Recognition of translation initiation factor IF-3 by a helical minibinder

An isoleucine on a strand of the target, translation initiation factor IF-3 from Mycoplasmatota, lay beneath the second helix of a 71-residue minibinder. Beside it, the binder's acidic loop and third helix faced lysines and arginines of the target. All structures were computed, and the effect of each replacement was inferred from a prediction rather than measured.

Target sequence: MKRRLINDEINDEEMLVIDETGQKLGVLSKSDAIEKAYDKELDLVLIVPSQNNNPAICKIADYGKMLYEGKSRERESHKKQNVIKVKEIKVRPQVGENDLKWMAKNAITWLENNNQVKFKIKAFGRIGFKPEIINETYNKFLGLIGDIGKVQTPLKKITPVLYEATIVKNK

Starting binder: SDDDIKKALDSLKERLEIYVQQGDDKKIYEAIVSFVAEFDTDDDEFWDEFAELVKYFMELLKKKKKKKKKR

The predicted pose of the binder on its target:
Amino acid sequence: MKRRLINDEINDEEMLVIDETGQKLGVLSKSDAIEKAYDKELDLVLIVPSQNNNPAICKIADYGKMLYEGKSRERESHKKQNVIKVKEIKVRPQVGENDLKWMAKNAITWLENNNQVKFKIKAFGRIGFKPEIINETYNKFLGLIGDIGKVQTPLKKITPVLYEATIVKNK
Amino acid sequence: SDDDIKKALDSLKERLEIYVQQGDDKKIYEAIVSFVAEFDTDDDEFWDEFAELVKYFMELLKKKKKKKKKR
């Protein structure tokens, strides 16, 4: 509630106050309303400003908690407010085609839900020095994902034995 | 939870439409206050949306009262 007025920021000089338990305290002066919130170590929060000669409506609540809960609900909002999670797929270069197919199917589901996919190849020993095998597995995975995903970060050697690419939903 | 609040909000909208037709701003105000008291949610974005809804109905009421005051 970054735009919401609290405490002394409230311009109305009287308001109907609802306390932290949902009980109506009646119409109070701003100073009395602030005092009641202060006694409970809470804030006086403006919900509806005064309109048409009706008093403003305020709640006694923890303003920080209200901001936190708002962010949580925004995270759970359906369309444009989805939380982006990072999903990992770890394979060896010699991964079976059926296993890679199932992993790609999971990745497609994750990408459709606006998650990022980190595709990691662990290449121990001599295979770590054969980029054609590493790239073959990577390209096979990309082919299985198809147009659903696009590469945000191309496959790169992160450690002597680890390669990583980041794939996001294709717009 | 979210479904219960949405049902209650829809019910409130229906009542407010009736009260606006009647020009009864006290019933509108009382219904709004009761809703805020009954639904103890800390969801800041819900309350922002609620405030816009209240503003909408208060503007409708204001327009209806202006028509009655014209001479």
């Amino acid at each position: 509630m970054k735009r919401r007025l609290i405490n002394d920021e409230i311009n109305d000089e009287e308001m109907l106050v609802i306390d932290e338990t949902g009980q109506k305290l009646g119409v109070l002066s701003k100073s009395d309303a602030i005092e009641k919130a202060y006694d409970k170590e809470l804030d006086l929060v403006l919900i509806v400003p005064s309109q048409n000669n009706n008093p403003a409506i305020c709640k006694i609540a923890d303003y920080g908690k209200m901001l936190y809960e708002g962010k949580s609900r925004e995270r759970e909002s359906h369309k444009k407010q989805n939380v982006i999670k990072v999903k990992e797929i770890k394979v060896r270069p010699q991964v079976g085609e059926n296993d890679l197919k199932w992993m790609a199917k999971n990745a497609i589901t994750w990408l459709e839900n606006n998650n990022q996919v980190k595709f990691k190849i662990k290449a121990f020993g001599r295979i770590g020095f054969k980029p054609e095998i590493i790239n073959e597995t990577y390209n096979k995975f990309l082919g299985l994902i198809g147009d659903i995903g696009k590469v945000q970060t191309p496959l790169k050697k992160i450690t002597p034995v680890l390669y990583e690419a980041t794939i996001v939903k294709n717009k | 939870s979210d479904d219960d609040i949405k049902k209650a909000l829809d019910s409130l909208k229906e009542r407010l439409e009736i009260y606006v037709q009647q020009g009864d701003d006290k019933k509108i105000y009382e219904a709004i206050v009761s809703f805020v008291a009954e639904f103890d949610t800390d969801d800041d974005e819900f309350w922002d949306e609620f405030a816009e809804l209240v503003k909408y109905f208060m503007e409708l009421l204001k327009k209806k009262k202006k028509k009655k005051k014209k001479r």

Each design was built on, and compared with, the best so far, called the template. Replacements always refer to the binder.

The D2G, Y29Q, A37E, D43N variant was predicted to bind the target far worse and could not be placed reliably. Binder Tyr29 had rested against target Leu16, Asn54, Pro55 and Ile57 and hydrogen-bonded to the Pro55 backbone. Losing that ring, putting a charge near target Ile18 at position 37, or losing Asp43's salt bridge to target Arg73 could each have contributed.

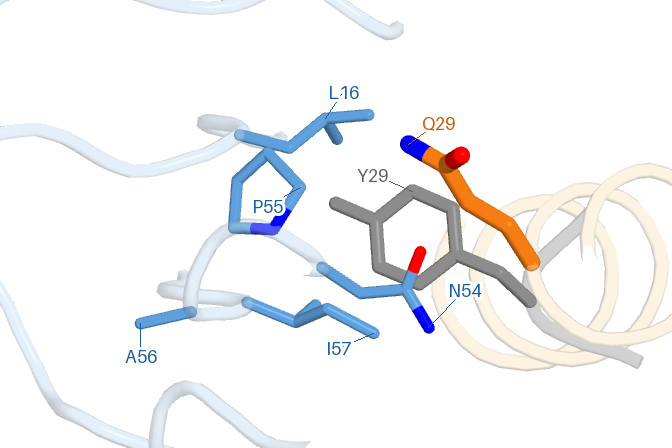
Y29Q overlaid on the template's pose near target Leu16, Pro55 and Ile57, with the old side chain gray, the new one orange and target residues blue. These views use one predicted model apiece and draw its polar contacts as dashes; some don't hold up in repeat predictions, and the text doesn't count them.

Predicted affinity decreased following A37V, T41I and F50I, and the binding mode became uncertain. Binder Ala37 had fitted against target Ile18 and Lys24, and Phe50 against target Val48, while Thr41 had no steady partner. The branched replacements may have fitted less well.

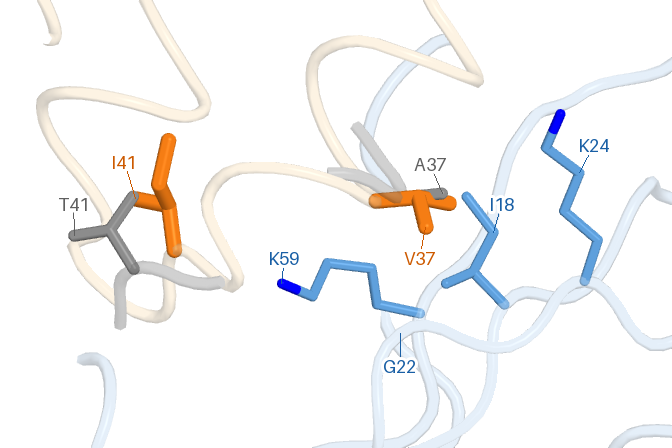
A37V and T41I overlaid on the template's pose near target Ile18, Lys24 and Lys59.

D2E, Y29R and T41F presumably made the binder inferior to the template, with no dependable model of the complex. Of these positions, only 29 had touched the target steadily, and a charged arginine may have suited its largely nonpolar site poorly.

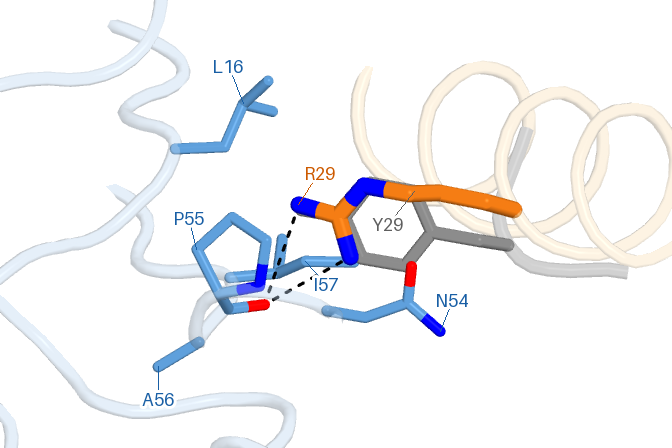
Y29R beside target Leu16, Pro55 and Ile57.

The D42E, A51K, M58Q variant was modelled to bind worse. In a shifted pose, binder Glu42 lacked the aspartate's salt bridge to target Lys65 and lay near the like charge of target Glu69. Binder Gln58 kept contact with target Gln51 but lost Asn52, and position 51 still only grazed target Ile47.

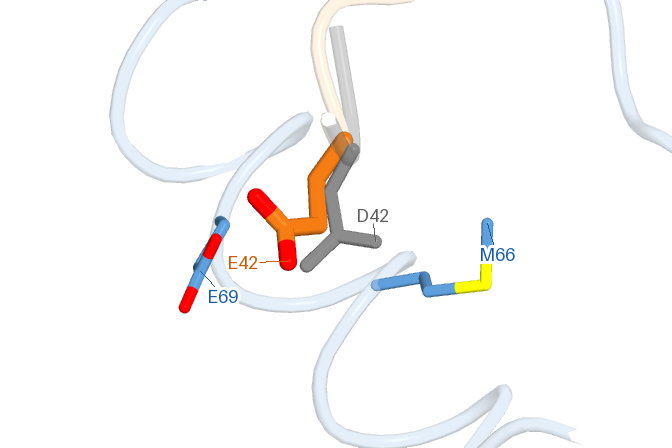
D42E near target Met66 and Glu69, with the old binder overlaid on the new pose.

Computed affinity fell with D42A, D44L, F50W and L61F, and no clear binding mode emerged. The binder gave up the aspartates that had paired with target Lys65 and Arg4, and gained bulk near target Val48 and Asn52. These effects could not be separated.

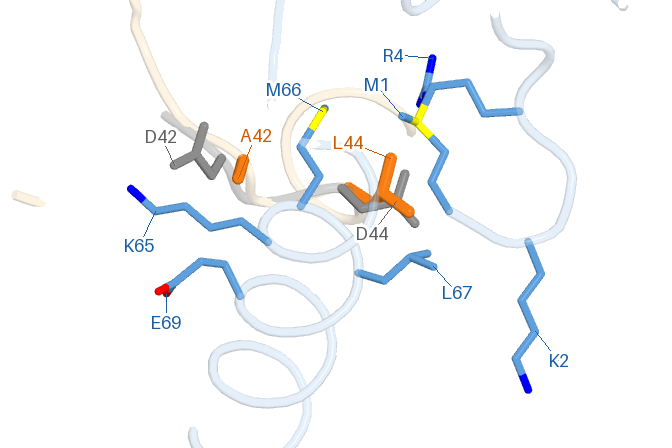
D44L and D42A overlaid on the template's pose near target Arg4, Lys65 and Met66.

Y29W, D42L, D43I and M58F gave a binder expected to be inferior to the template, its placement unresolved. Nonpolar side chains could not replace the loop's salt bridges to target Lys65 and Arg73, and the larger rings may have fitted poorly near target Pro55 and Asn52.

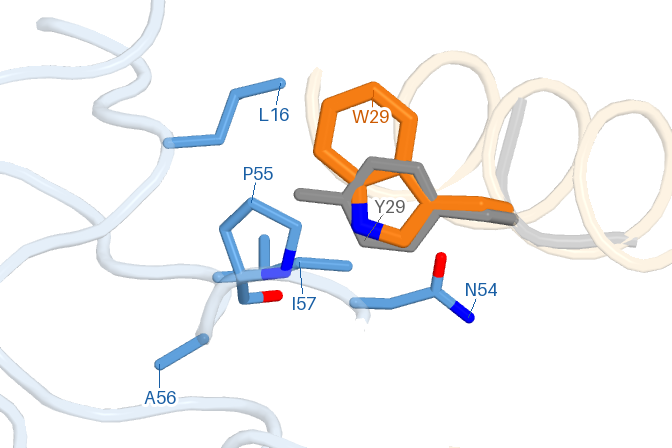
Y29W overlaid on the template's pose near target Leu16, Pro55 and Ile57.

The M58N variant was predicted to bind about as well and was not retained. With a shift in pose, this asparagine in the third helix kept the methionine's contacts with target Gln51 and Asn52 and added hydrogen bonds to both. This polar loop apparently accepted either side chain.

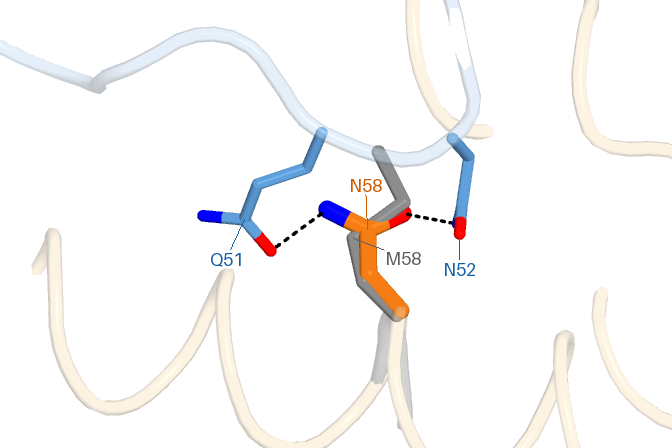
M58N beside target Gln51 and Asn52, with the old binder overlaid on the new pose.

Predicted affinity increased greatly following D44L, and this design became the template. At the start of the binder's third helix, Asp44 had formed a salt bridge with target Arg4. The pose shifted and the leucine settled against Tyr63, Met66 and Leu67 on a target helix. Covering this hydrophobic patch was probably worth more than the ion pair. The same replacement had been present in an earlier, poorer design, where its companions presumably masked the benefit.

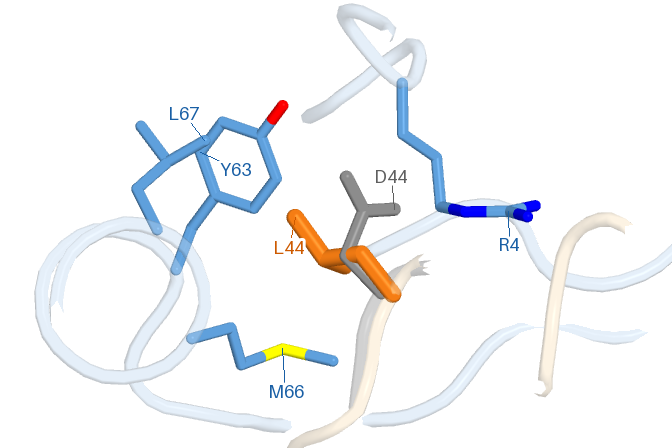
D44L with target Arg4, Tyr63, Met66 and Leu67, the old binder overlaid on the new pose.

D42K, D43N, D48N and R71Q made the binder superior in the prediction, and all were carried forward. The aspartates' salt bridges to target Lys65, Arg73, Lys2 and Arg4 disappeared. Instead, binder Lys42 lay along target Lys65, Met66 and Glu69, Asn43 touched target Arg73, and Asn48 hydrogen-bonded to target Arg4 and the Lys2 backbone. The pose moved, bringing binder Leu44 against target Met1 and Arg4, while position 71 stayed out of contact. Closer packing may have outweighed the lost charge pairs.

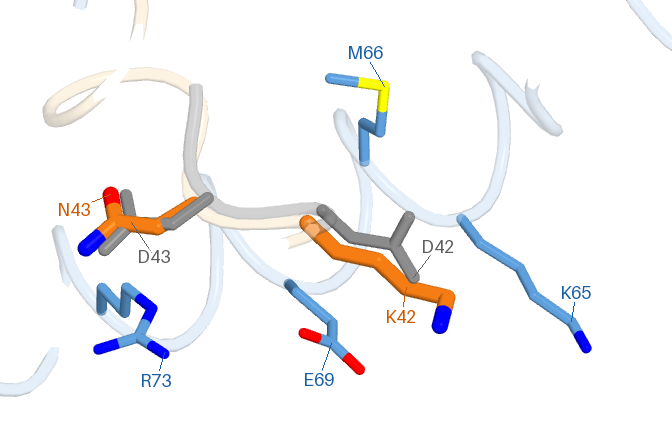
D42K and D43N near target Lys65, Met66, Glu69 and Arg73, with the old binder overlaid on the new pose.

The Y29V variant was computed to bind worse. The valine reached only target Asn54, losing Pro55, Ile57 and the backbone hydrogen bond, and in the altered pose binder Val36 also left target Ile57. Made alone, this replacement suggested that hydrophobicity could not substitute for tyrosine's reach and hydrogen bonding.

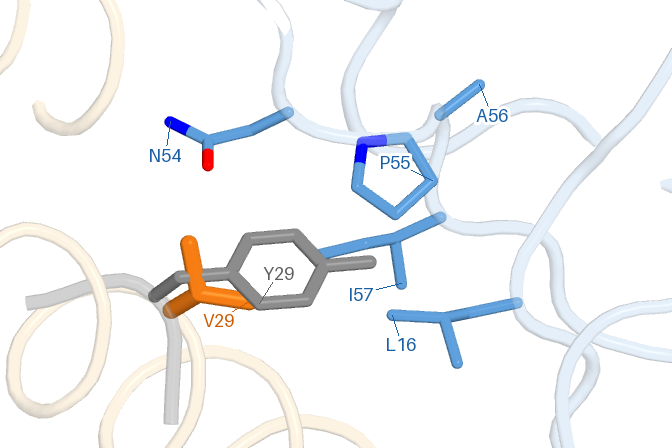
Y29V beside target Asn54, Pro55 and Ile57.

Modelled affinity rose following D40Q, E45L and L60M, giving the next template. Binder Asp40 had only skimmed target Glu20 and Lys59, whereas the glutamine touched target Thr21 and hydrogen-bonded to Lys59. Binder Leu45 lay against target Met1 and Glu74, where the glutamate had merely brushed Met1, and Met60 had no steady partner. Either new contact could have helped.

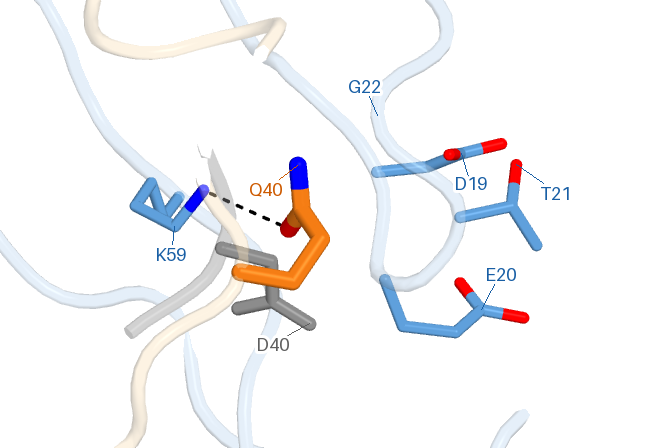
D40Q near target Glu20, Thr21 and Lys59.

Y29L, F39N, V54W and L61Y presumably left the binder far inferior to the template. Binder Leu29 kept only target Pro55, and position 39 lost its backbone hydrogen bond to target Lys59. The larger residues at 54 and 61 found no new partners. As the pose shifted, binder Val33 and Val36 also left target Ile57, suggesting that the second helix had lost its seat.

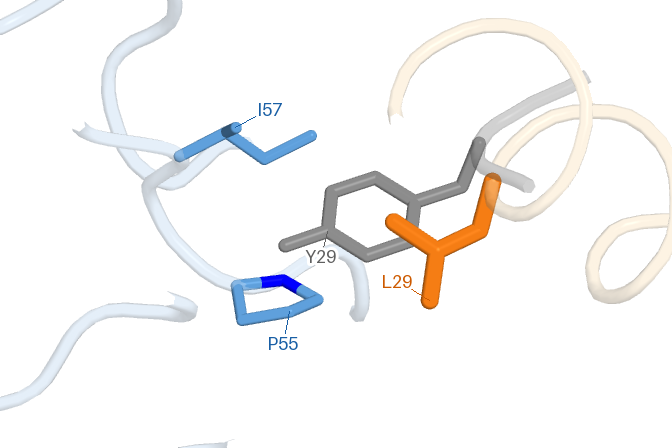
Y29L near target Pro55 and Ile57, with the old binder overlaid on the new pose.

The Y29K, S34R, L44K variant was predicted to bind far worse, with no trustworthy placement. Lysines replaced the binder's tyrosine on target Ile57 and its leucine on target Tyr63, Met66 and Leu67, while Arg34 added positive charge near target Lys24. Charge at either hydrophobic site was probably costly.

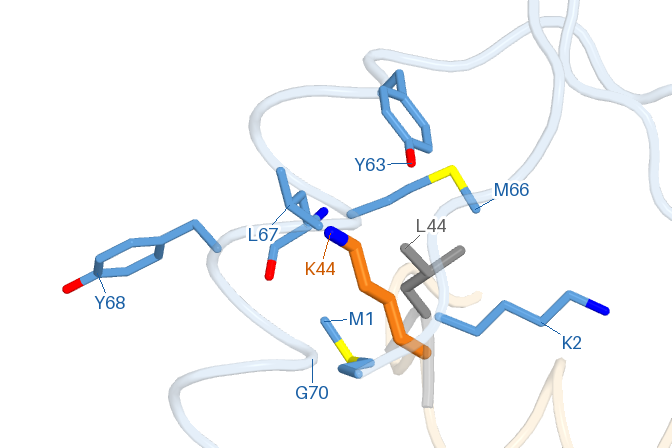
L44K overlaid on the template's pose near target Tyr63, Met66 and Leu67.

Expected affinity decreased after S34M, L45A and N48T. Binder Ala45 no longer reached target Met1 or Glu74, and Thr48 touched target Lys2 without the asparagine's hydrogen bonds. Binder Met34 found no partner, and Leu44 lost target Met1. A looser hold on the target's amino terminus was a plausible cause.

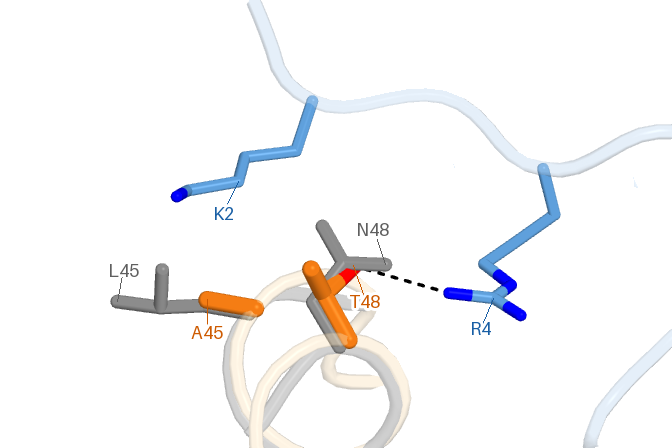
N48T and L45A near target Lys2 and Arg4, with the old binder overlaid on the new pose.

Q40N, K42Y and K55N left the binder on par with the template in the prediction and were not adopted. Binder Asn40 hydrogen-bonded to target Lys59 and the Glu20 backbone, Tyr42 spread from target Ala61 to Glu69, and Asn55 grazed target Gln51. The loss of backbone hydrogen bonds from binder Phe39 and Leu44 may have offset these gains.

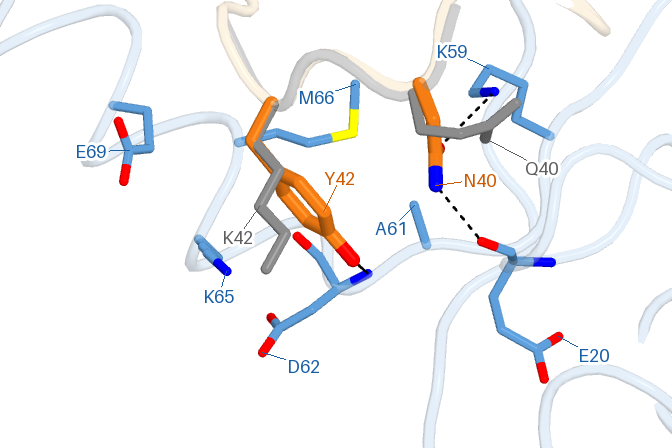
K42Y and Q40N near target Glu20, Lys59, Asp62, Lys65 and Met66.

The A51S variant was modelled to bind about as well, so the template stood. Where the alanine had scarcely met the target, the serine hydrogen-bonded to target Arg4 and the Ile47 backbone. These bonds perhaps only repaid the cost of taking a hydroxyl out of water.

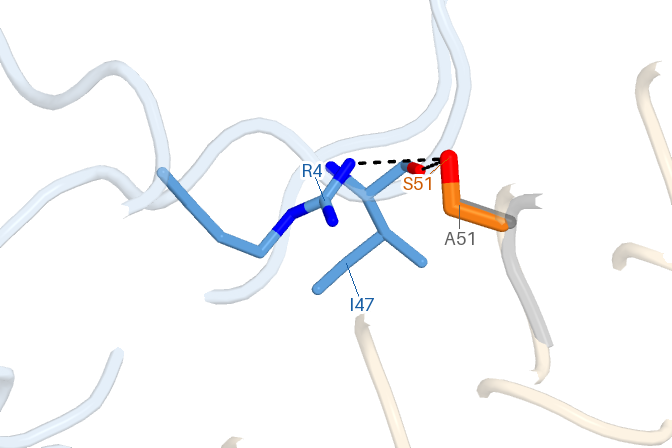
A51S beside target Arg4 and Ile47.

Predicted affinity dropped sharply following K42D, N43D and N48D. The restored aspartates regained salt bridges to target Lys65, Arg73 and Arg4, but binder Val36 and Phe39 lost their backbone hydrogen bonds to target Lys59, and position 48 lost target Lys2. Because Gln71 remained, the earlier gain probably came from within this trio.

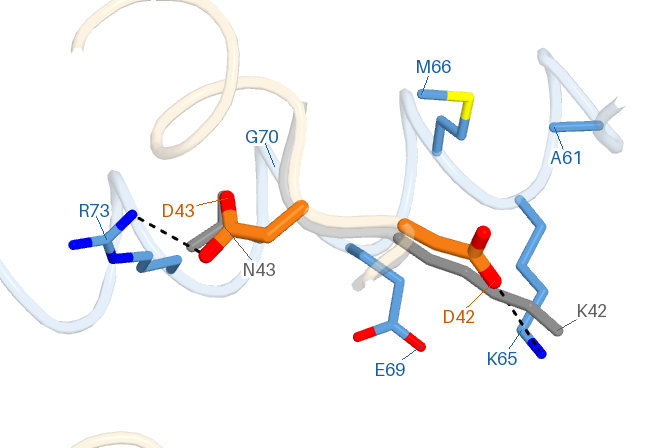
K42D and N43D near target Lys65, Met66, Glu69 and Arg73.

E59A presumably left the binder on par with the template and was not kept. Neither side chain at this position in the third helix made steady contact with the target.

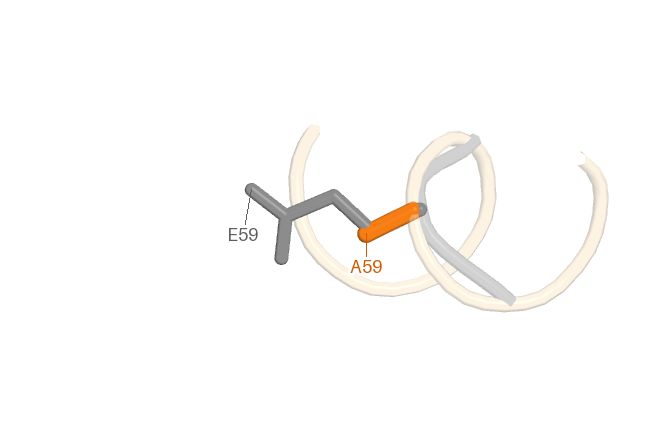
E59A, with no target residue close enough to be drawn.

The best design carried D40Q, D42K, D43N, D44L, E45L, D48N, L60M and R71Q. It was predicted to bind far better than the starting binder, with a confidently modelled interface.

Final binder: SDDDIKKALDSLKERLEIYVQQGDDKKIYEAIVSFVAEFQTKNLLFWNEFAELVKYFMEMLKKKKKKKKKQ

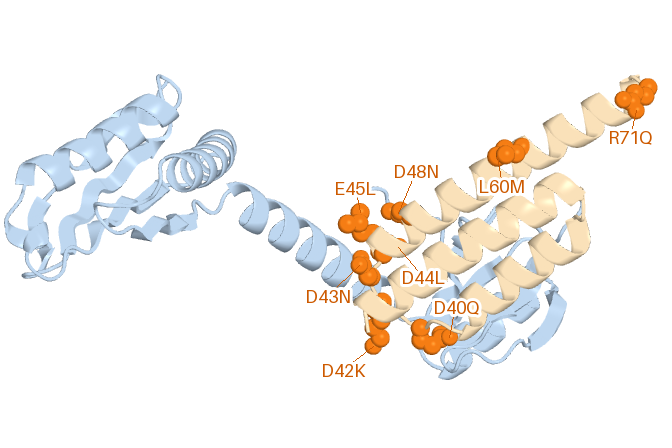
The final complex, with the target pale blue, the binder pale orange and side chains that differ from the start as orange spheres.

The predictions favored a binder anchored at two hydrophobic sites. Binder Tyr29 supplied a long, hydrogen-bonding ring at target Pro55 and Ile57, supported on the strands by the compact Val33, Val36 and Ala37. Binder Leu44 covered target Tyr63, Met66 and Leu67, flanked by Leu45 on target Met1 and Trp47 on target Ile47 and Met66. Around these sites, the favored designs had neutral amides at binder positions 40, 43 and 48, facing target Lys59, Arg73 and Arg4, and a long side chain such as lysine or tyrosine at 42. Binder positions 51, 58 and 59 tolerated the single replacements tried.

The predictions disfavored shortening Tyr29, placing charge at either anchor, and carrying aspartates together at 42, 43 and 48. Although the site was rich in lysine and arginine, packing and hydrogen bonds appeared to serve it better than added salt bridges.